Engineer: What surface of the target does the binder cover? The target is autophagy-related protein 101 from Agaricomycetes.

Target sequence: MNAHPTIAVDLVLDRQNARDVLNGVLHAILFHRLFGTVKPQTFEVLDVTMPGVSDATMERLVQDKVDSFWRALEGAGEKRGQLTVTFSEKKPKKSWFQVYVGEEDVPWEQWVVNAELRQPRGERDRLAFDATLTNALRKAMMTMLTHTASEKGRAAVPLITNATGISPFPFRIAGIVNGIELP

Starting binder sequence: MSKEKRKKRLKELLEFLDEMSEKIKKWEEEVKKEDKKKSKIEKKLLKTSIENRKELYEREKDKVKEELKEEDE

Structure prediction before any mutation:
Amino acid sequence: MNAHPTIAVDLVLDRQNARDVLNGVLHAILFHRLFGTVKPQTFEVLDVTMPGVSDATMERLVQDKVDSFWRALEGAGEKRGQLTVTFSEKKPKKSWFQVYVGEEDVPWEQWVVNAELRQPRGERDRLAFDATLTNALRKAMMTMLTHTASEKGRAAVPLITNATGISPFPFRIAGIVNGIELP
Amino acid sequence: MSKEKRKKRLKELLEFLDEMSEKIKKWEEEVKKEDKKKSKIEKKLLKTSIENRKELYEREKDKVKEELKEEDE
């Protein structure tokens, strides 16, 4: 039985860019894994065009998760945290007596955004920081597409049996700060 | 921002968008090779998904090319 892929993106963020960057990165992950049922849109972050999904419910969900994550980082005084997106498929769950007792979500792919907080000091540091972050975002976008288009990334996707709604697969966005998963 | 710095940034952005477009073309070709293994619904969703990506990056490339044209004036 093969373990599912985990794709990691590492970002060093400041207060000014964090919400826009995290919003764009989560949108890009969803864009690559929500199949054809949601209209695309774009975000411009530090001169990087980032793909996303044009759906009011998705936009609100991503914004809420980013805001909760960022508030928890600031409130705890933590420099590091994770945002994860886990894509799952529903499978029948059997009891001890081999009777169907419902469904369980079985993950087939997880994306991990490792965020580290740093505030640049002065204009020269700001310019270098922004350039480094811009390059990290471009690399992240290329990593996402490269995986999604790869044989491994294509093979990870379960059989699609339902084309209604926002996504054929359940997914969950979670924030982790100080080793604790946020509500 | 100076005209030269903005022009350099636009060229770098165009290069990035070209790279993304090339990866999407390779993806489209690989999906076509796997076509017989997919259900009718899966094929339709993948085709739409690939077309959405192609449209996105072509539109963004056209936008950047137009901005570059304006900077040369």

Analyst: The binder, a 73-residue minibinder, lays two helices across a largely nonpolar patch. Its first helix follows the target helix bearing M141, M142 and L145, while its second crosses the target's F31, F35 and nearby strands. All structures and outcomes here are computed rather than measured, so they may be mistaken.

Engineer: What does the first trial do, with K23->M, Y57->H and E60->R in the binder?

Analyst: It is far inferior to the start by the score. In the starting binder, K23 rests on the target's M142 and L145, Y57 grazes P51, and E60 lies against T49. The variant has no reliable predicted placement, and the three substitutions cannot be judged separately.

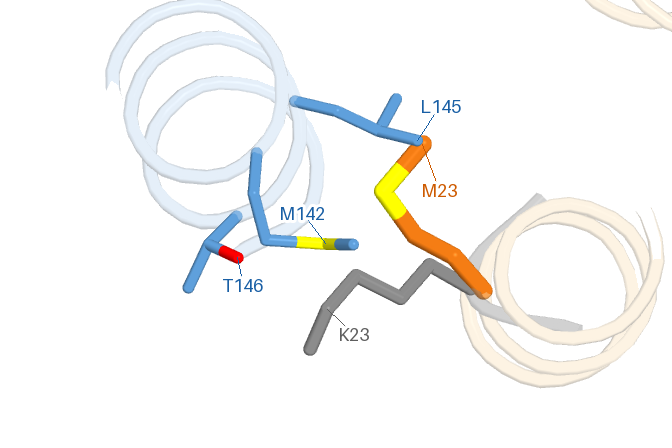
K23->M overlaid on the earlier pose near M142, L145 and T146, with the old side chain gray, the new one orange and target residues blue. Each close-up shows one of several predicted models, with close polar atoms joined by dashes; a bond that most other predictions lack is treated as absent in the text.

Engineer: And K23->E alone?

Analyst: By the score it is far superior, and it becomes the current lead. E23 keeps the contacts with the target's M142 and L145 and adds T146. Elsewhere, binder F16 gains V48 and W27 gains L145, though a few other contacts lapse. A negative charge may suit a helix flanked by the target's R138 and R154, but E23 forms no salt bridge, so that is only an inference.

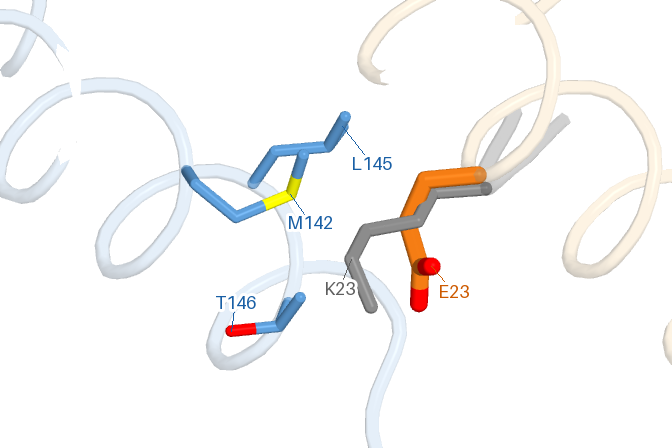
K23->E beside the target's M142, L145 and T146.

Engineer: What about M20->E, E23->H and N52->M?

Analyst: That trial is far inferior by the score, with no dependable pose. Binder M20 normally nestles among the target's M141, M142 and L145, where burying a charge would probably be costly. However, E23 on the same helix and N52, against the target's P40, change too.

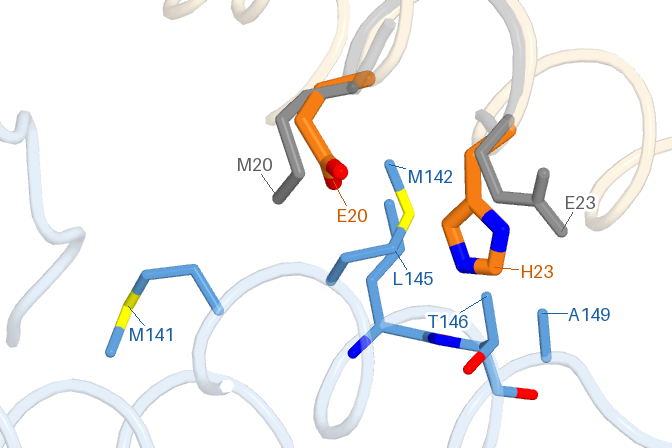
M20->E and E23->H overlaid on the earlier pose near the target's M141, M142 and L145.

Engineer: How does F16->I fare?

Analyst: The score rates it far inferior to the current lead. F16, in the binder's first helix, spans the target's V48, R138 and M141, and with isoleucine no convincing pose emerges. Since the substitution stands alone, nonpolar character is evidently not enough here. The ring's reach and flat face probably matter.

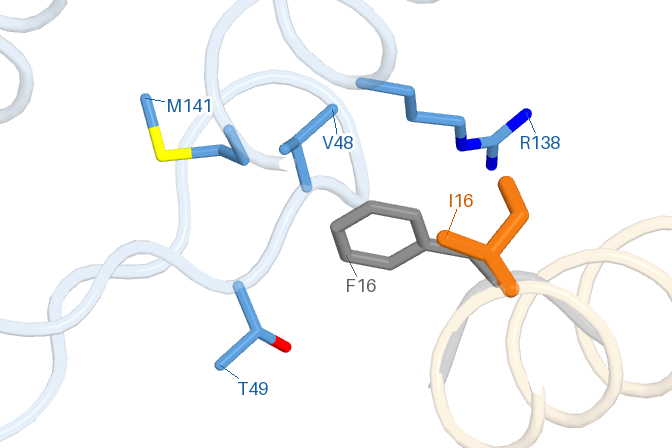
F16->I overlaid on the earlier pose near the target's V48, R138 and M141.

Engineer: Suppose the binder takes E19->R, E30->D and E42->D.

Analyst: The result is far inferior by the score. Binder E19 had brushed the target's M142 and E30 had paired with R154, but neither replacement holds a contact. E42 had hydrogen-bonded to the backbone of the target's I160, whereas D42 forms a salt bridge with R138 in a shifted pose. The new charge pair apparently does not offset the losses.

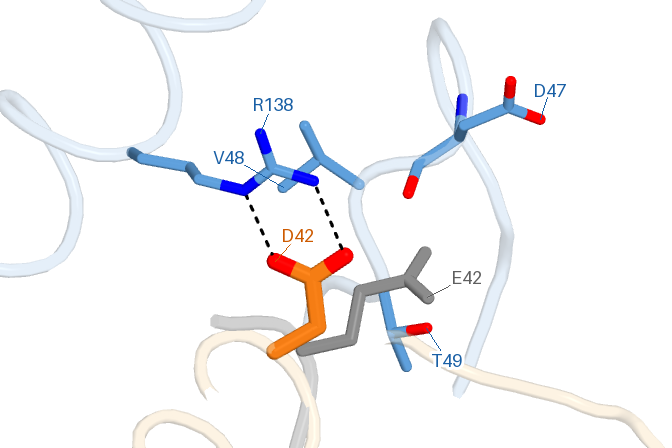
E42->D near the target's D47, V48 and R138, with the old binder overlaid on the new pose.

Engineer: What happens with L56->F?

Analyst: It is level with the current lead by the score and is not kept. L56, in the binder's second helix, touches the target's F31, T42 and P51. The ring trades F31 for T49 and M50, while binder W27 loses T148 and E42 loses I160. The gains and losses may simply cancel.

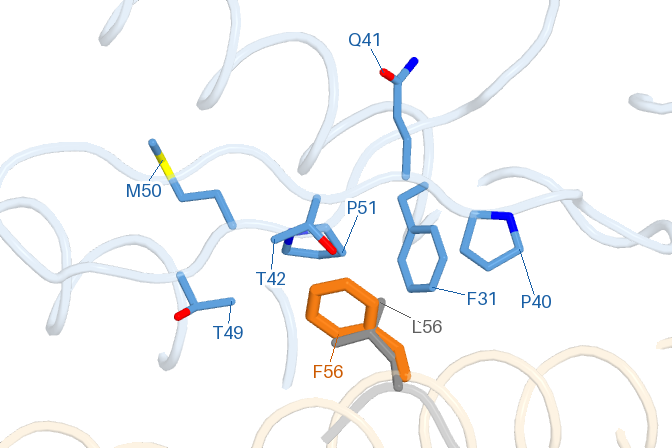
L56->F among the target's F31, T42, T49, M50 and P51.

Engineer: And a trial of K36->A, N52->F and Y57->Q?

Analyst: Far inferior by the score, and it cannot be placed with confidence. Binder K36 has no lasting target contact, Y57 only skims the target's P51, and N52 leans on P40. A rigid ring might fit poorly at 52, but nothing isolates that effect.

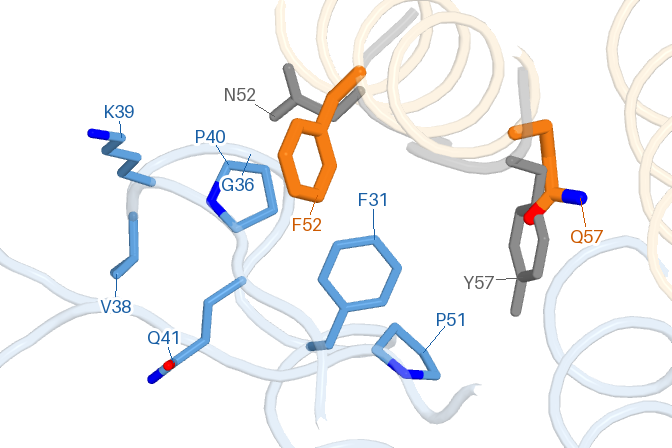
N52->F and Y57->Q overlaid on the earlier pose near the target's F31, P40 and P51.

Engineer: What comes of L13->V, I41->S and N52->R?

Analyst: This combination is superior by the score, so all three carry forward in the current lead. Binder V13 settles against the target's D47, which leucine only grazed, and S41 gives up isoleucine's contact with A163. R52 leaves the target's P40 to lie against F31 and hydrogen-bond to its backbone. Arginine suits that job, with a long stem for packing and a tip that donates hydrogen bonds, though the credit belongs to the set. The gain comes even as binder E30 loses R154 and E42 loses I160.

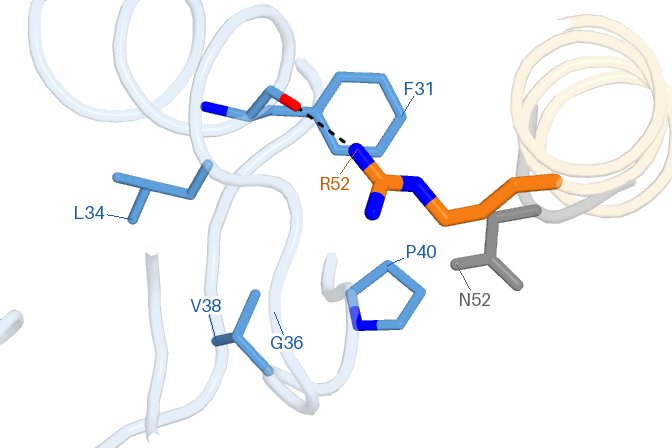
N52->R near the target's F31, L34, V38 and P40.

Engineer: Does L56->F behave differently on this lead?

Analyst: Again the score finds it neither superior nor inferior, and leucine stays. This time the ring keeps the target's F31, T42 and P51 while adding T49 and M50. Other contacts reshuffle, with binder F16 losing V48, for example. The site seems to accept either nonpolar side chain without rewarding extra bulk.

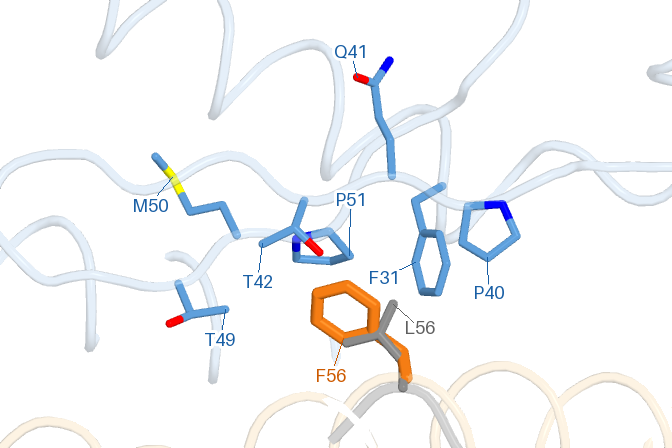
L56->F beside the target's F31, T42, T49, M50 and P51.

Engineer: What about reversing a charge with E55->K?

Analyst: The two designs are about equal by the score, so the current lead stands. Neither side chain at this second-helix position keeps contact with the target, which probably explains the tolerance.

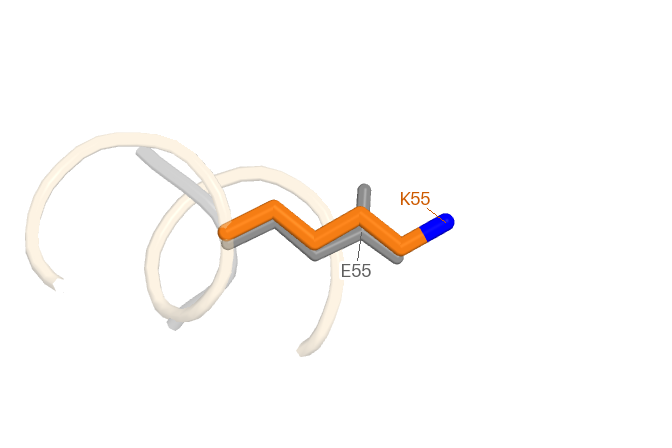
E55->K, with no target residue close enough to draw.

Engineer: And R53->N?

Analyst: The score is essentially unchanged, and the substitution is not adopted. Binder R53 lies against the target's F31 and hydrogen-bonds to H32. Asparagine keeps only F31, while binder E30 regains its salt bridge with R154. The H32 bond looks dispensable, or perhaps the restored pair compensates.

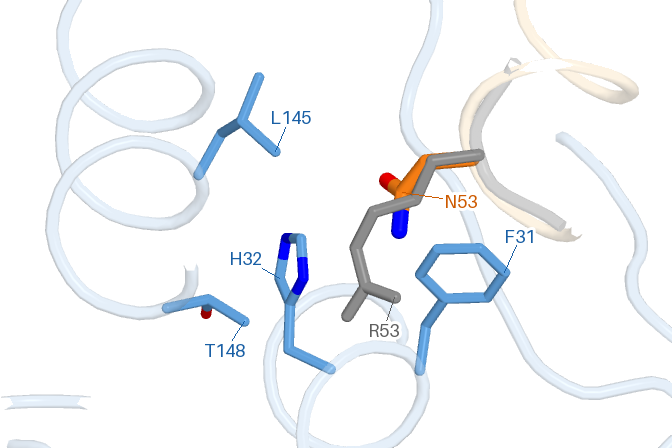
R53->N near the target's F31 and H32.

Engineer: How do V13->L, F16->L and R52->L do together?

Analyst: By the score they are far inferior, and the pose becomes uncertain. Leucine at binder position 13, next to the target's D47, was already present in earlier leads. The likelier causes are losing the F16 ring, as with isoleucine, and losing R52's hydrogen bond to the target's F31, which a leucine side chain cannot make.

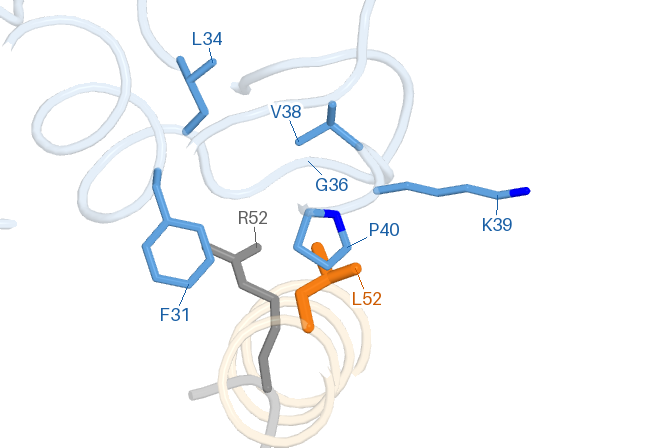
R52->L near the target's F31, L34, V38 and P40.

Engineer: What of E19->A, I24->V and R52->W?

Analyst: This variant also proves far inferior by the score, with no trustworthy placement. Binder E19 has little contact with the target's M142, but I24 rests on L145, and valine is shorter. Tryptophan may also be too rigid to imitate R52 at the target's F31. Any of these could contribute.

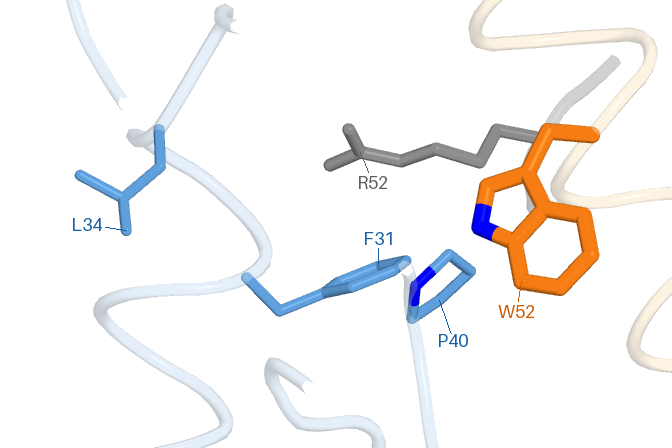
R52->W overlaid on the earlier pose near the target's F31, L34 and P40.

Engineer: And E23->S, W27->A and R52->G?

Analyst: The score marks that trial as far inferior, and no firm pose is predicted. Binder E23 covers the target's M142 and L145, W27 covers L145, T148 and A149, and R52 holds F31. Shrinking all three presumably strips away too much packing, and glycine can also destabilize a helix.

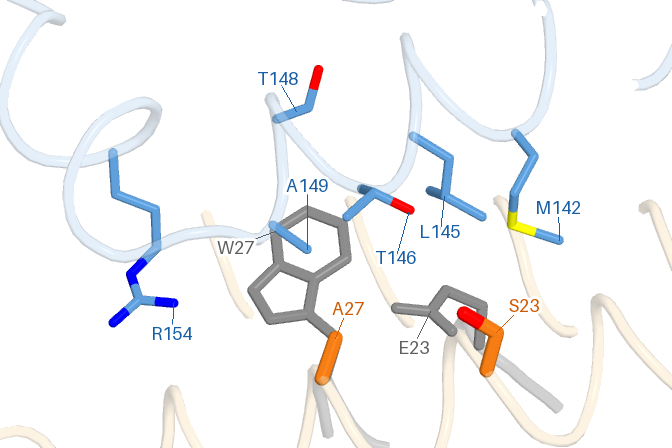
W27->A and E23->S overlaid on the earlier pose near the target's M142, L145, T148 and A149.

Engineer: What does E30->D do by itself?

Analyst: It ties with the current lead by the score and is not retained. In this lead, binder E30 has no stable target contact, and aspartate makes none either, so shortening it seems to cost little.

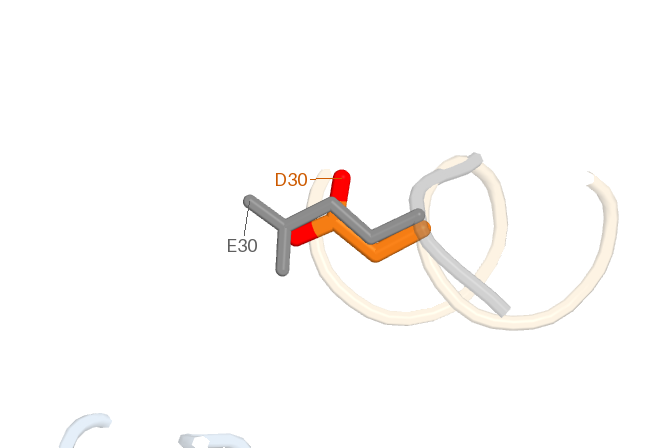
E30->D, with no target residue near enough to show.

Engineer: And I24->L?

Analyst: It is far inferior by the score. Both side chains at this first-helix position touch the target's L145, so the contacts do not explain the drop. Their different branching might affect how the binder packs.

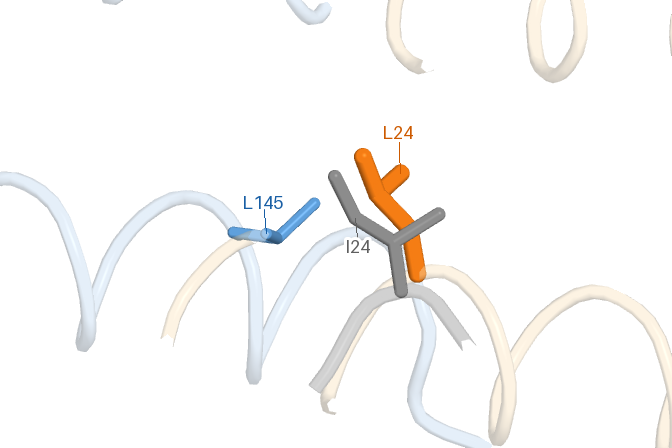
I24->L beside the target's L145.

Engineer: Which design is best overall?

Analyst: The one carrying K23->E, L13->V, I41->S and N52->R. It is far superior to the start by the score, and its interface is predicted with confidence.

Final binder sequence: MSKEKRKKRLKEVLEFLDEMSEEIKKWEEEVKKEDKKKSKSEKKLLKTSIERRKELYEREKDKVKEELKEEDE

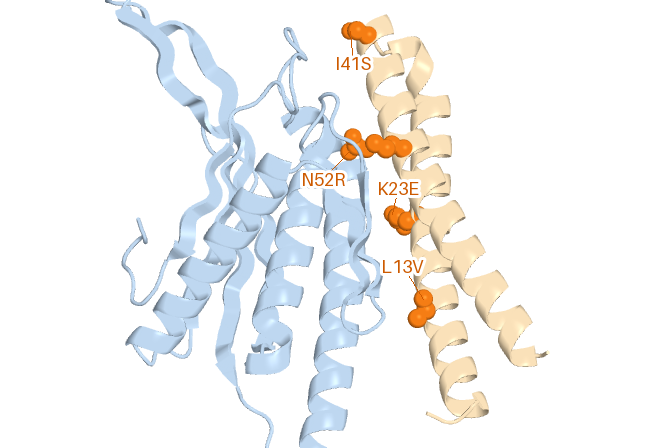
The final complex, with the target pale blue, the binder pale orange and the side chains that differ from the start as orange spheres.

Engineer: So what does this target want from a binder?

Analyst: The predictions favor a first helix that lays F16, M20, I24 and W27 over the target's largely nonpolar stretch from M141 to A149. Single substitutions support the ring at 16, isoleucine over leucine at 24, and glutamate over lysine at 23. The case for M20 and W27 rests on contacts and combined substitutions. At the edges, binder R9 and E34 pair with the target's D47 and R154.

On the second helix, they favor arginine at 52, gained together with V13 and S41, to reach the backbone of the target's F31. Binder L45 covers F35 and I160, and position 56 takes leucine or phenylalanine against T42 and P51. Positions 30, 53 and 55 tolerate the single substitutions tried. The predictions argue against shrinking the large nonpolar side chains, charging position 20 or putting a nonpolar residue at 52, although the last two appear only in combinations.